Student: The target is the anaerobic benzoate catabolism transcriptional regulator, possibly just one domain of it: MQYRNVNIGAKVRWIRKQKRMSQREFAEHIGISKSYLGDIELNRKKHFTDTLNNLCKKLNMTIDELISIDENGEI

The starting binder is a nanobody: EVQLVESGGGLVQPGGSLRLSCAASGFTLLGADLAWYRQAPGKGRELVAGIPLFVPNKYADSVKGRFTISRDNAKNTLYLQMNSLRPEDTAVYYCAAQGLFSGSDDGFSHWGQGTLVTVSS

Modelled complex:
């Protein structure tokens, strides 16, 4: 299943900003390069199911939980 | 305003089960660090189970295999399923959440008022 109509990058950025982390700090926690995280946040990477599943595991959440984030919502 | 409200406590016989609920309002549980703590009479507050960001769920050794922490994001509710209850599980159970601004503070910033669980024959 493709998630081409979901702004995954904005939701990932929302989580990072709520934890007040730089891209470097956040990338270190989830075990990816800072450059790759930057590409994710700017939607420069296709969000294939396998890639999205791995990202969600690293965040300790499900795909449904990640896509449910309202990145424009108040905390 | 932020509120956490626990429910589901009560009196149960050893070997029984209870499901505790913690309803959140004023913030979303999604992305927060979440936990259940308990405090038995005359003892300190101890961690029972947690849903941290970045790492797998955590359980106190005394409850592993018997208790399950979970959340329902649609209902903005945290749960603790407690099976095979023992008299030593008797305590006031508290849910706790660290708000999504808590990256610089490792302590939990929001606590419920607690729900009493009594395990007795």

Where do they meet?

Tutor: On a largely helical patch. With each chain numbered sequentially, not by an antibody scheme, the binder's CDR2 loop sets Leu53 and Phe54 against a mostly hydrophobic surface and hydrogen-bonds to target Asn60. In CDR1, Thr28 rests on target Trp14, Leu30 lies by target Met61, and Asp33 pairs with target Lys19. CDR3 reaches target Gln18 and Ile75, and the framework meets target Glu65. All structures and outcomes here come from calculation, not experiment.

Student: What does the first step, F54L/G103L, do?

Tutor: It comes out behind in the prediction, so the starting design stays. Binder Phe54 lies against target Met21, Phe26, His29 and Ile30, while Gly103 in CDR3 has no lasting contact. The variant cannot be placed reliably. Leucine may fill the ring's space poorly, but either replacement could be responsible.

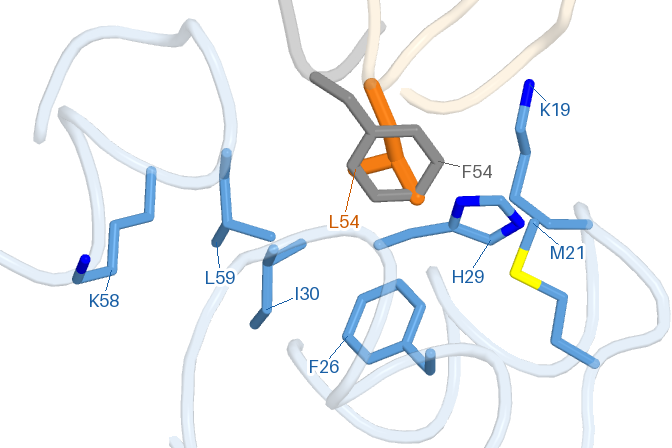
F54L, with the old side chain gray, the new one orange and target residues blue, including Met21, Phe26, His29 and Ile30. In every panel, a dashed line is a polar contact in that particular model; a bond that most other predictions lack is treated as absent in the text.

Student: What about P52E in CDR2?

Tutor: The modelled interface improves, making this the best design so far. Glu52 keeps proline's backbone hydrogen bond to target Asn60. Binder Leu53 now touches target Leu59, and binder Phe54 bonds to that residue backbone to backbone. Framework Arg71 settles against target Glu65, though framework Asn73 loses its hydrogen bond there. Removing proline's constraint may let the loop sit closer.

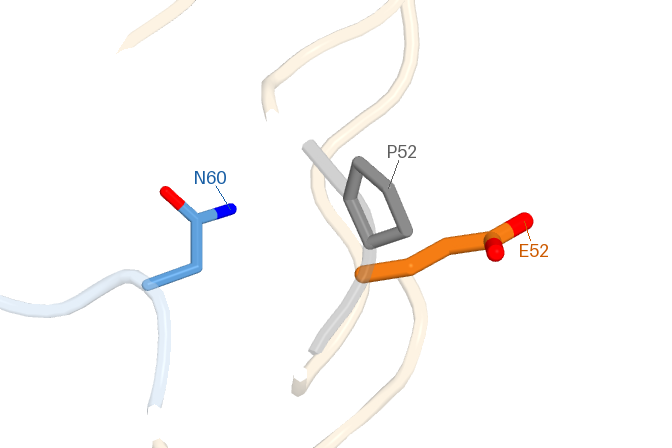
P52E beside target Asn60.

Student: And V55T/P56L, further along that loop?

Tutor: The calculation disfavors the pair, and it is dropped. Binder Val55 bonds through its backbone to target Asn60, which binder Pro56 only grazes. No dependable pose emerges afterward, so a disturbed loop shape is only a guess.

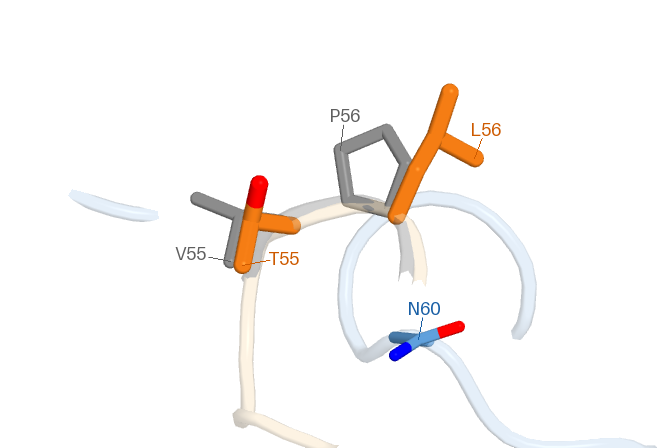
V55T/P56L beside target Asn60.

Student: How does L100P fare in CDR3?

Tutor: It comes out about level and is not kept. Leu100 rests on target Gln18, whereas proline merely brushes target Gln18, Lys19 and Arg20. Binder Arg71 also stops packing against target Glu65. Neither lost contact seems decisive here.

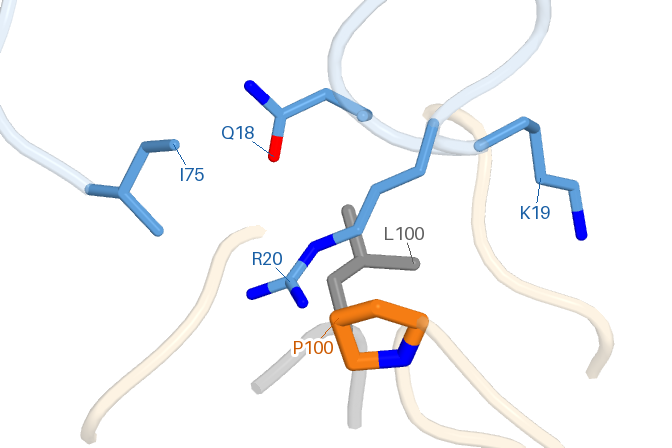
L100P with target Gln18, Lys19, Arg20 and Ile75.

Student: What happens with E52S/L100Q?

Tutor: The prediction hardly moves, so neither is adopted. Ser52 retains the backbone bond to target Asn60, and Gln100 skims target Gln18. Binder Asp33 loses its salt bridge and binder Leu53 leaves target Ile15 and Leu59, while binder Phe54 gains contact with target Lys19, perhaps compensating.

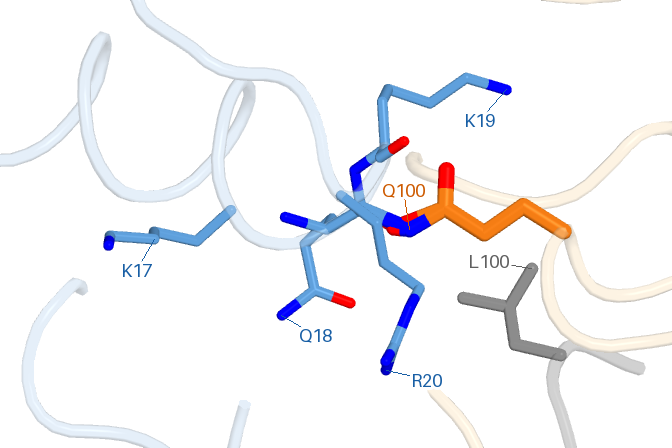
L100Q near target Gln18, Lys19 and Arg20, with the old binder laid onto the new pose.

Student: And L100F?

Tutor: The calculation has no real preference, and leucine stays. Phenylalanine leans on target Gln18 just as leucine does, so the larger side chain finds no new partner.

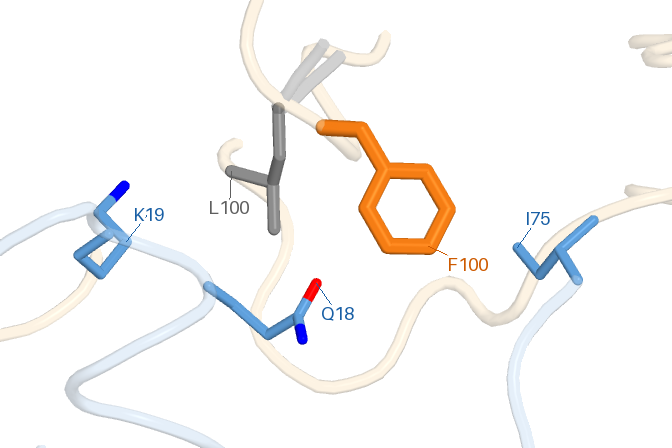
L100F with target Gln18, Lys19 and Ile75.

Student: What does E52T do?

Tutor: It roughly ties in the prediction, and Glu52 remains. The backbone bond to target Asn60 survives, although binder Phe101 loses a contact with target Arg20. Since threonine does as well, the earlier gain probably does not depend on glutamate's charge.

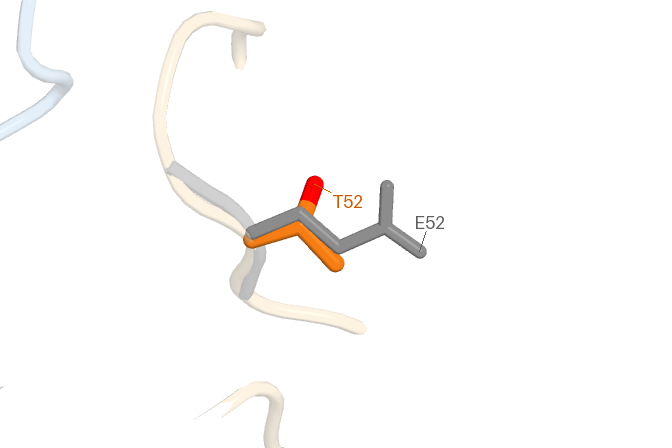
E52T, with no target residue close enough to be drawn.

Student: How about F101R/S102G in CDR3?

Tutor: This pair comes out ahead in the prediction and is carried forward. Phe101 lies against target Arg20, but Arg101 has no steady partner in this model, and position 102 has none before or after. The contacts do not explain the gain, and neither replacement can take sole credit.

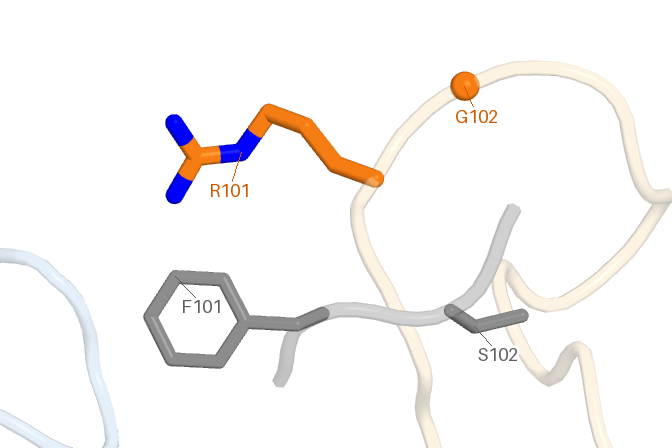
F101R/S102G, with the old binder laid onto the new pose and no target residue close enough to be drawn.

Student: What comes of F27I/N57L?

Tutor: It is strongly disfavored by the calculation and discarded. Binder Asn57 hydrogen-bonds to target Asn60, while Phe27 in CDR1 has no stable target contact. The variant has no trustworthy placement. Leucine lacks asparagine's hydrogen-bonding amide, and Phe27 may support its own loop, so either loss could matter.

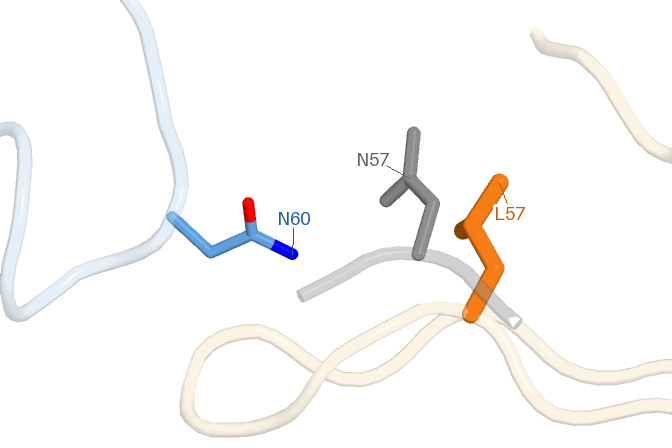
N57L beside target Asn60.

Student: And G26V in CDR1?

Tutor: The modelled interface deteriorates, so glycine stays. Neither residue holds a target contact, yet binder Leu30 loses target Met61, and binder Arg71 loses a hydrogen bond to the backbone of target Asn60. Glycine may permit a backbone shape that branched valine resists.

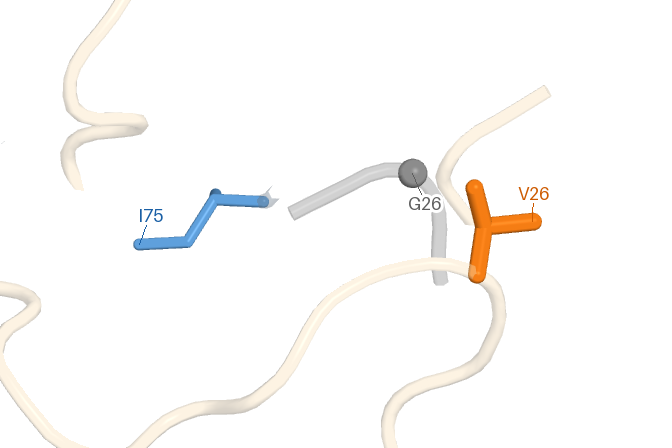
G26V with target Ile75.

Student: What about L53F/F108Y?

Tutor: The calculation favors it, and it becomes the best design so far. Like leucine, Phe53 touches target Ile15 and Lys19, but it reaches target Met61 in place of Leu59. Position 108 in CDR3 makes no steady contact either way. Binder Leu30 loses target Met61 and Ile69, and binder Phe54 loses its backbone bond. The larger ring at 53 may fill the hydrophobic surface better, though this step alone cannot separate the replacements.

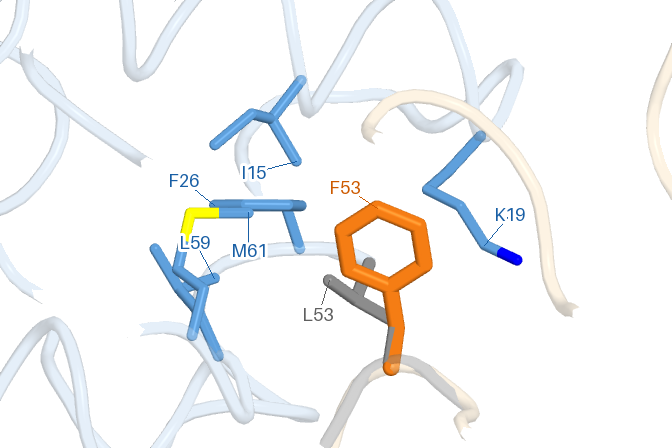
L53F among target Ile15, Lys19, Phe26, Leu59 and Met61.

Student: How does L34S/L100P do?

Tutor: The modelled interface improves, and both are kept. Leu100 by now only grazes target Arg20, whereas Pro100 makes a backbone hydrogen bond to it. The contacts that binder Leu30 and Phe54 just lost return. Position 34 in CDR1 has no steady target partner as either residue. L100P alone was neutral earlier, so the gain may depend on Ser34 or on the replacements adopted since.

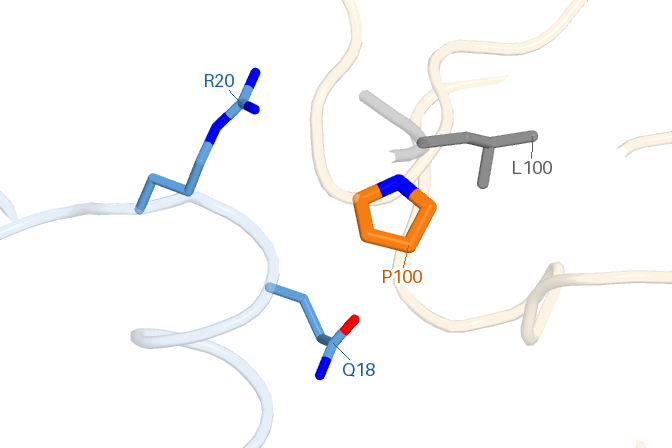
L100P with target Gln18 and Arg20.

Student: And L30I/D33N in CDR1?

Tutor: It falls far behind in the prediction and is dropped. Leu30 spans target Met61, Glu65 and Ile69, but Ile30 keeps only Glu65. Neutral Asn33 just brushes target Lys19, where Asp33 forms a salt bridge. Binder Phe53 also loses target Met61, and binder Asn73 and Pro100 lose hydrogen bonds to target Ser68 and Arg20, respectively. Altered branching and lost charge are both plausible causes.

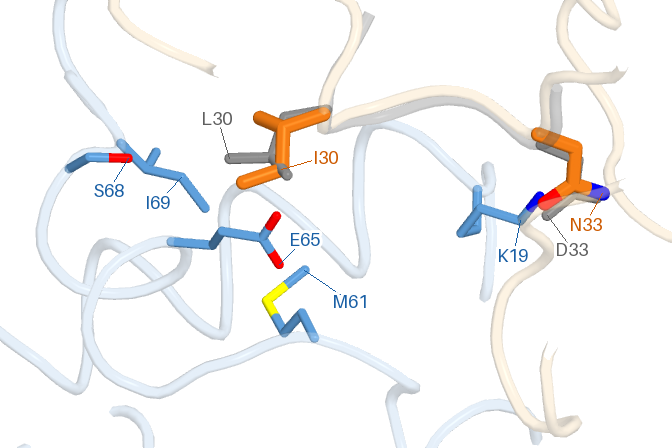
L30I/D33N with target Lys19, Met61, Glu65, Ser68 and Ile69.

Student: What does E52N/P56S give?

Tutor: A large setback in the calculation, so it is not kept. Binder Glu52 has its backbone bond to target Asn60, with binder Pro56 lightly touching that residue, and the variant cannot be positioned with confidence. Position 52 tolerates serine and threonine, while both pairs replacing Pro56 lose ground. That suggests this proline shapes the loop, though it is never replaced alone.

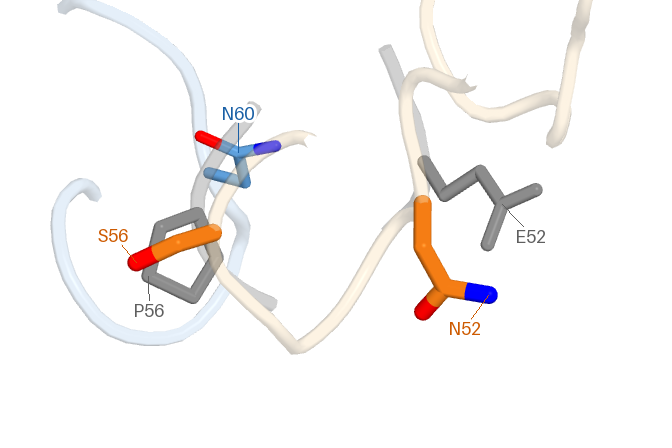
E52N/P56S beside target Asn60.

Student: What about F53L/F54L?

Tutor: The modelled interface deteriorates sharply, and both rings stay. Phe53 now lies against target Ile15, Lys19, Leu59 and Met61, which Leu53 only skims. Leu54 keeps most of the ring's partners and adds others, including a backbone bond to target His29, but loses target Ile30. Binder Glu52 gains a salt bridge to target Lys19, while binder Asn73 and Pro100 again lose hydrogen bonds. The new contacts apparently cannot make up for the fit of the rings.

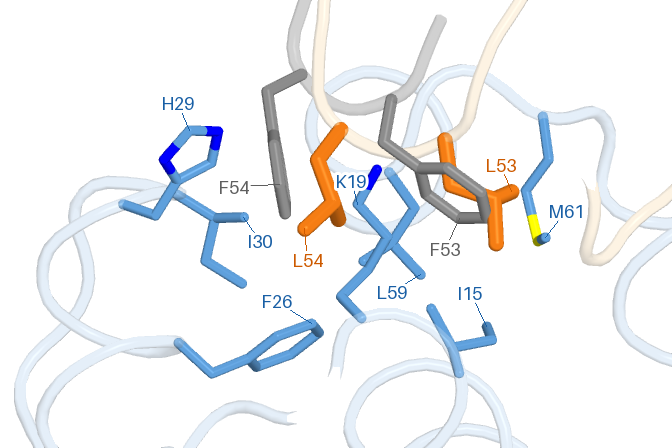
F53L/F54L among target Ile15, Lys19, Phe26, His29, Ile30, Leu59 and Met61.

Student: What does L30Y do in CDR1?

Tutor: The calculation strongly disfavors it, so leucine stays. Binder Leu30 nestles against target Met61, Glu65 and Ile69, but with tyrosine there the binder finds no reliable position on the target. The bulkier, more polar side chain may not fit that space, though there are no new contacts to confirm this.

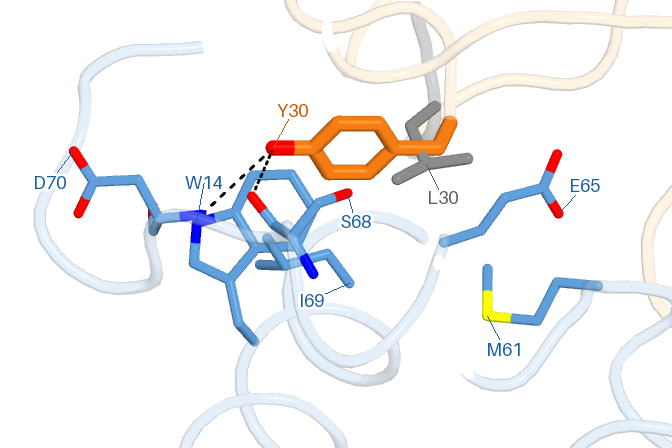
L30Y with target Trp14, Met61, Glu65, Ser68 and Ile69.

Student: And F53L alone?

Tutor: It comes out behind in the prediction, so Phe53 remains. Leucine holds target Ile15, Lys19 and Leu59 but misses Met61, which supports the idea that the ring's reach matters. The loss is smaller than with F53L/F54L, suggesting that binder Phe54 contributes too.

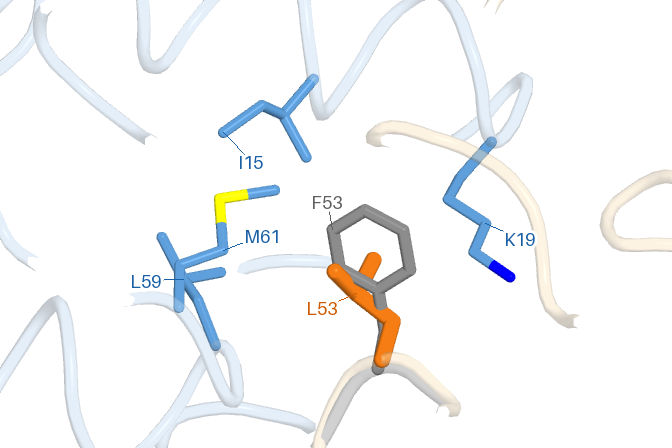
F53L with target Ile15, Lys19, Leu59 and Met61.

Student: How does T28V/G103D fare?

Tutor: The prediction is essentially unchanged, and the pair is not adopted. Val28 rests on target Trp14 as the similarly shaped threonine does, so the hydroxyl seems dispensable. Gly103 grazes target Arg20, and Asp103 forms no lasting contact despite its complementary charge.

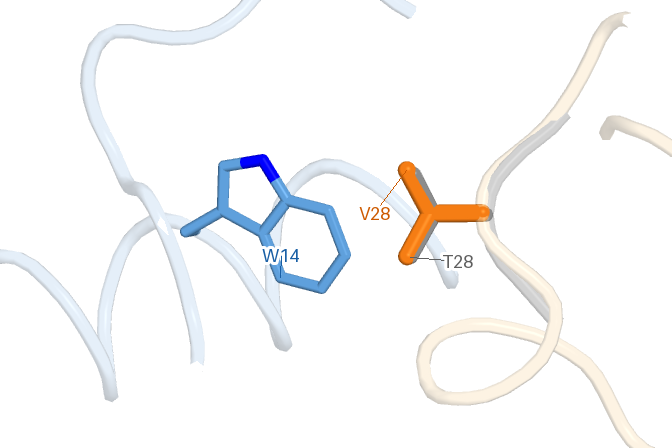
T28V beside target Trp14.

Student: Which design is best overall?

Tutor: The one carrying L34S/P52E/L53F/L100P/F101R/S102G/F108Y. It comes out far ahead of the start in the prediction, with a confidently modelled interface.

Its sequence is: EVQLVESGGGLVQPGGSLRLSCAASGFTLLGADSAWYRQAPGKGRELVAGIEFFVPNKYADSVKGRFTISRDNAKNTLYLQMNSLRPEDTAVYYCAAQGPRGGSDDGYSHWGQGTLVTVSS

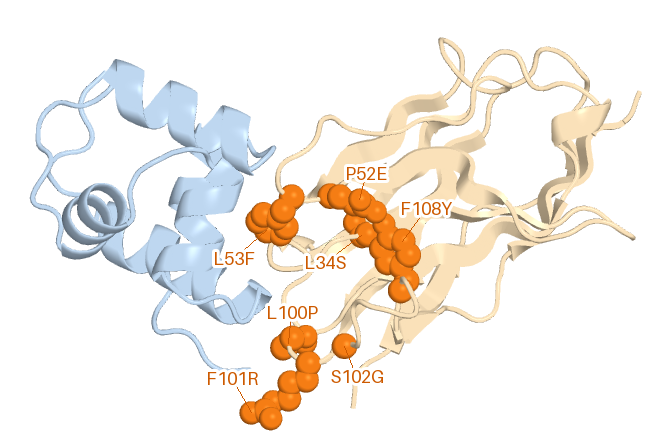
The whole final complex, with the target pale blue, the binder pale orange and side chains that differ from the start as orange spheres.

Student: So what does this target want from a binder?

Tutor: The predictions favor aromatic rings at binder positions 53 and 54, the first covering target Ile15, Lys19, Leu59 and Met61, the second target Met21, Phe26, His29 and Ile30. Beside them, binder Asn57 and the backbone at 52 and 55 hydrogen-bond to target Asn60, with glutamate or threonine preferred to proline at 52.

They also favor keeping binder Leu30 against target Met61, Glu65 and Ile69, together with acidic Asp33 opposite target Lys19. Threonine or valine at 28 suits target Trp14. Framework Arg71 and Asn73, never varied, engage target Glu65 and Ser68. In the final model, binder Pro100 and Arg101 both bond through their backbones to target Arg20.

The calculations argue against shrinking the rings to leucine, putting valine at 26 or putting tyrosine at 30. Replacing binder Asp33, Pro56 or Asn57 also looks risky, although that evidence comes only from paired replacements.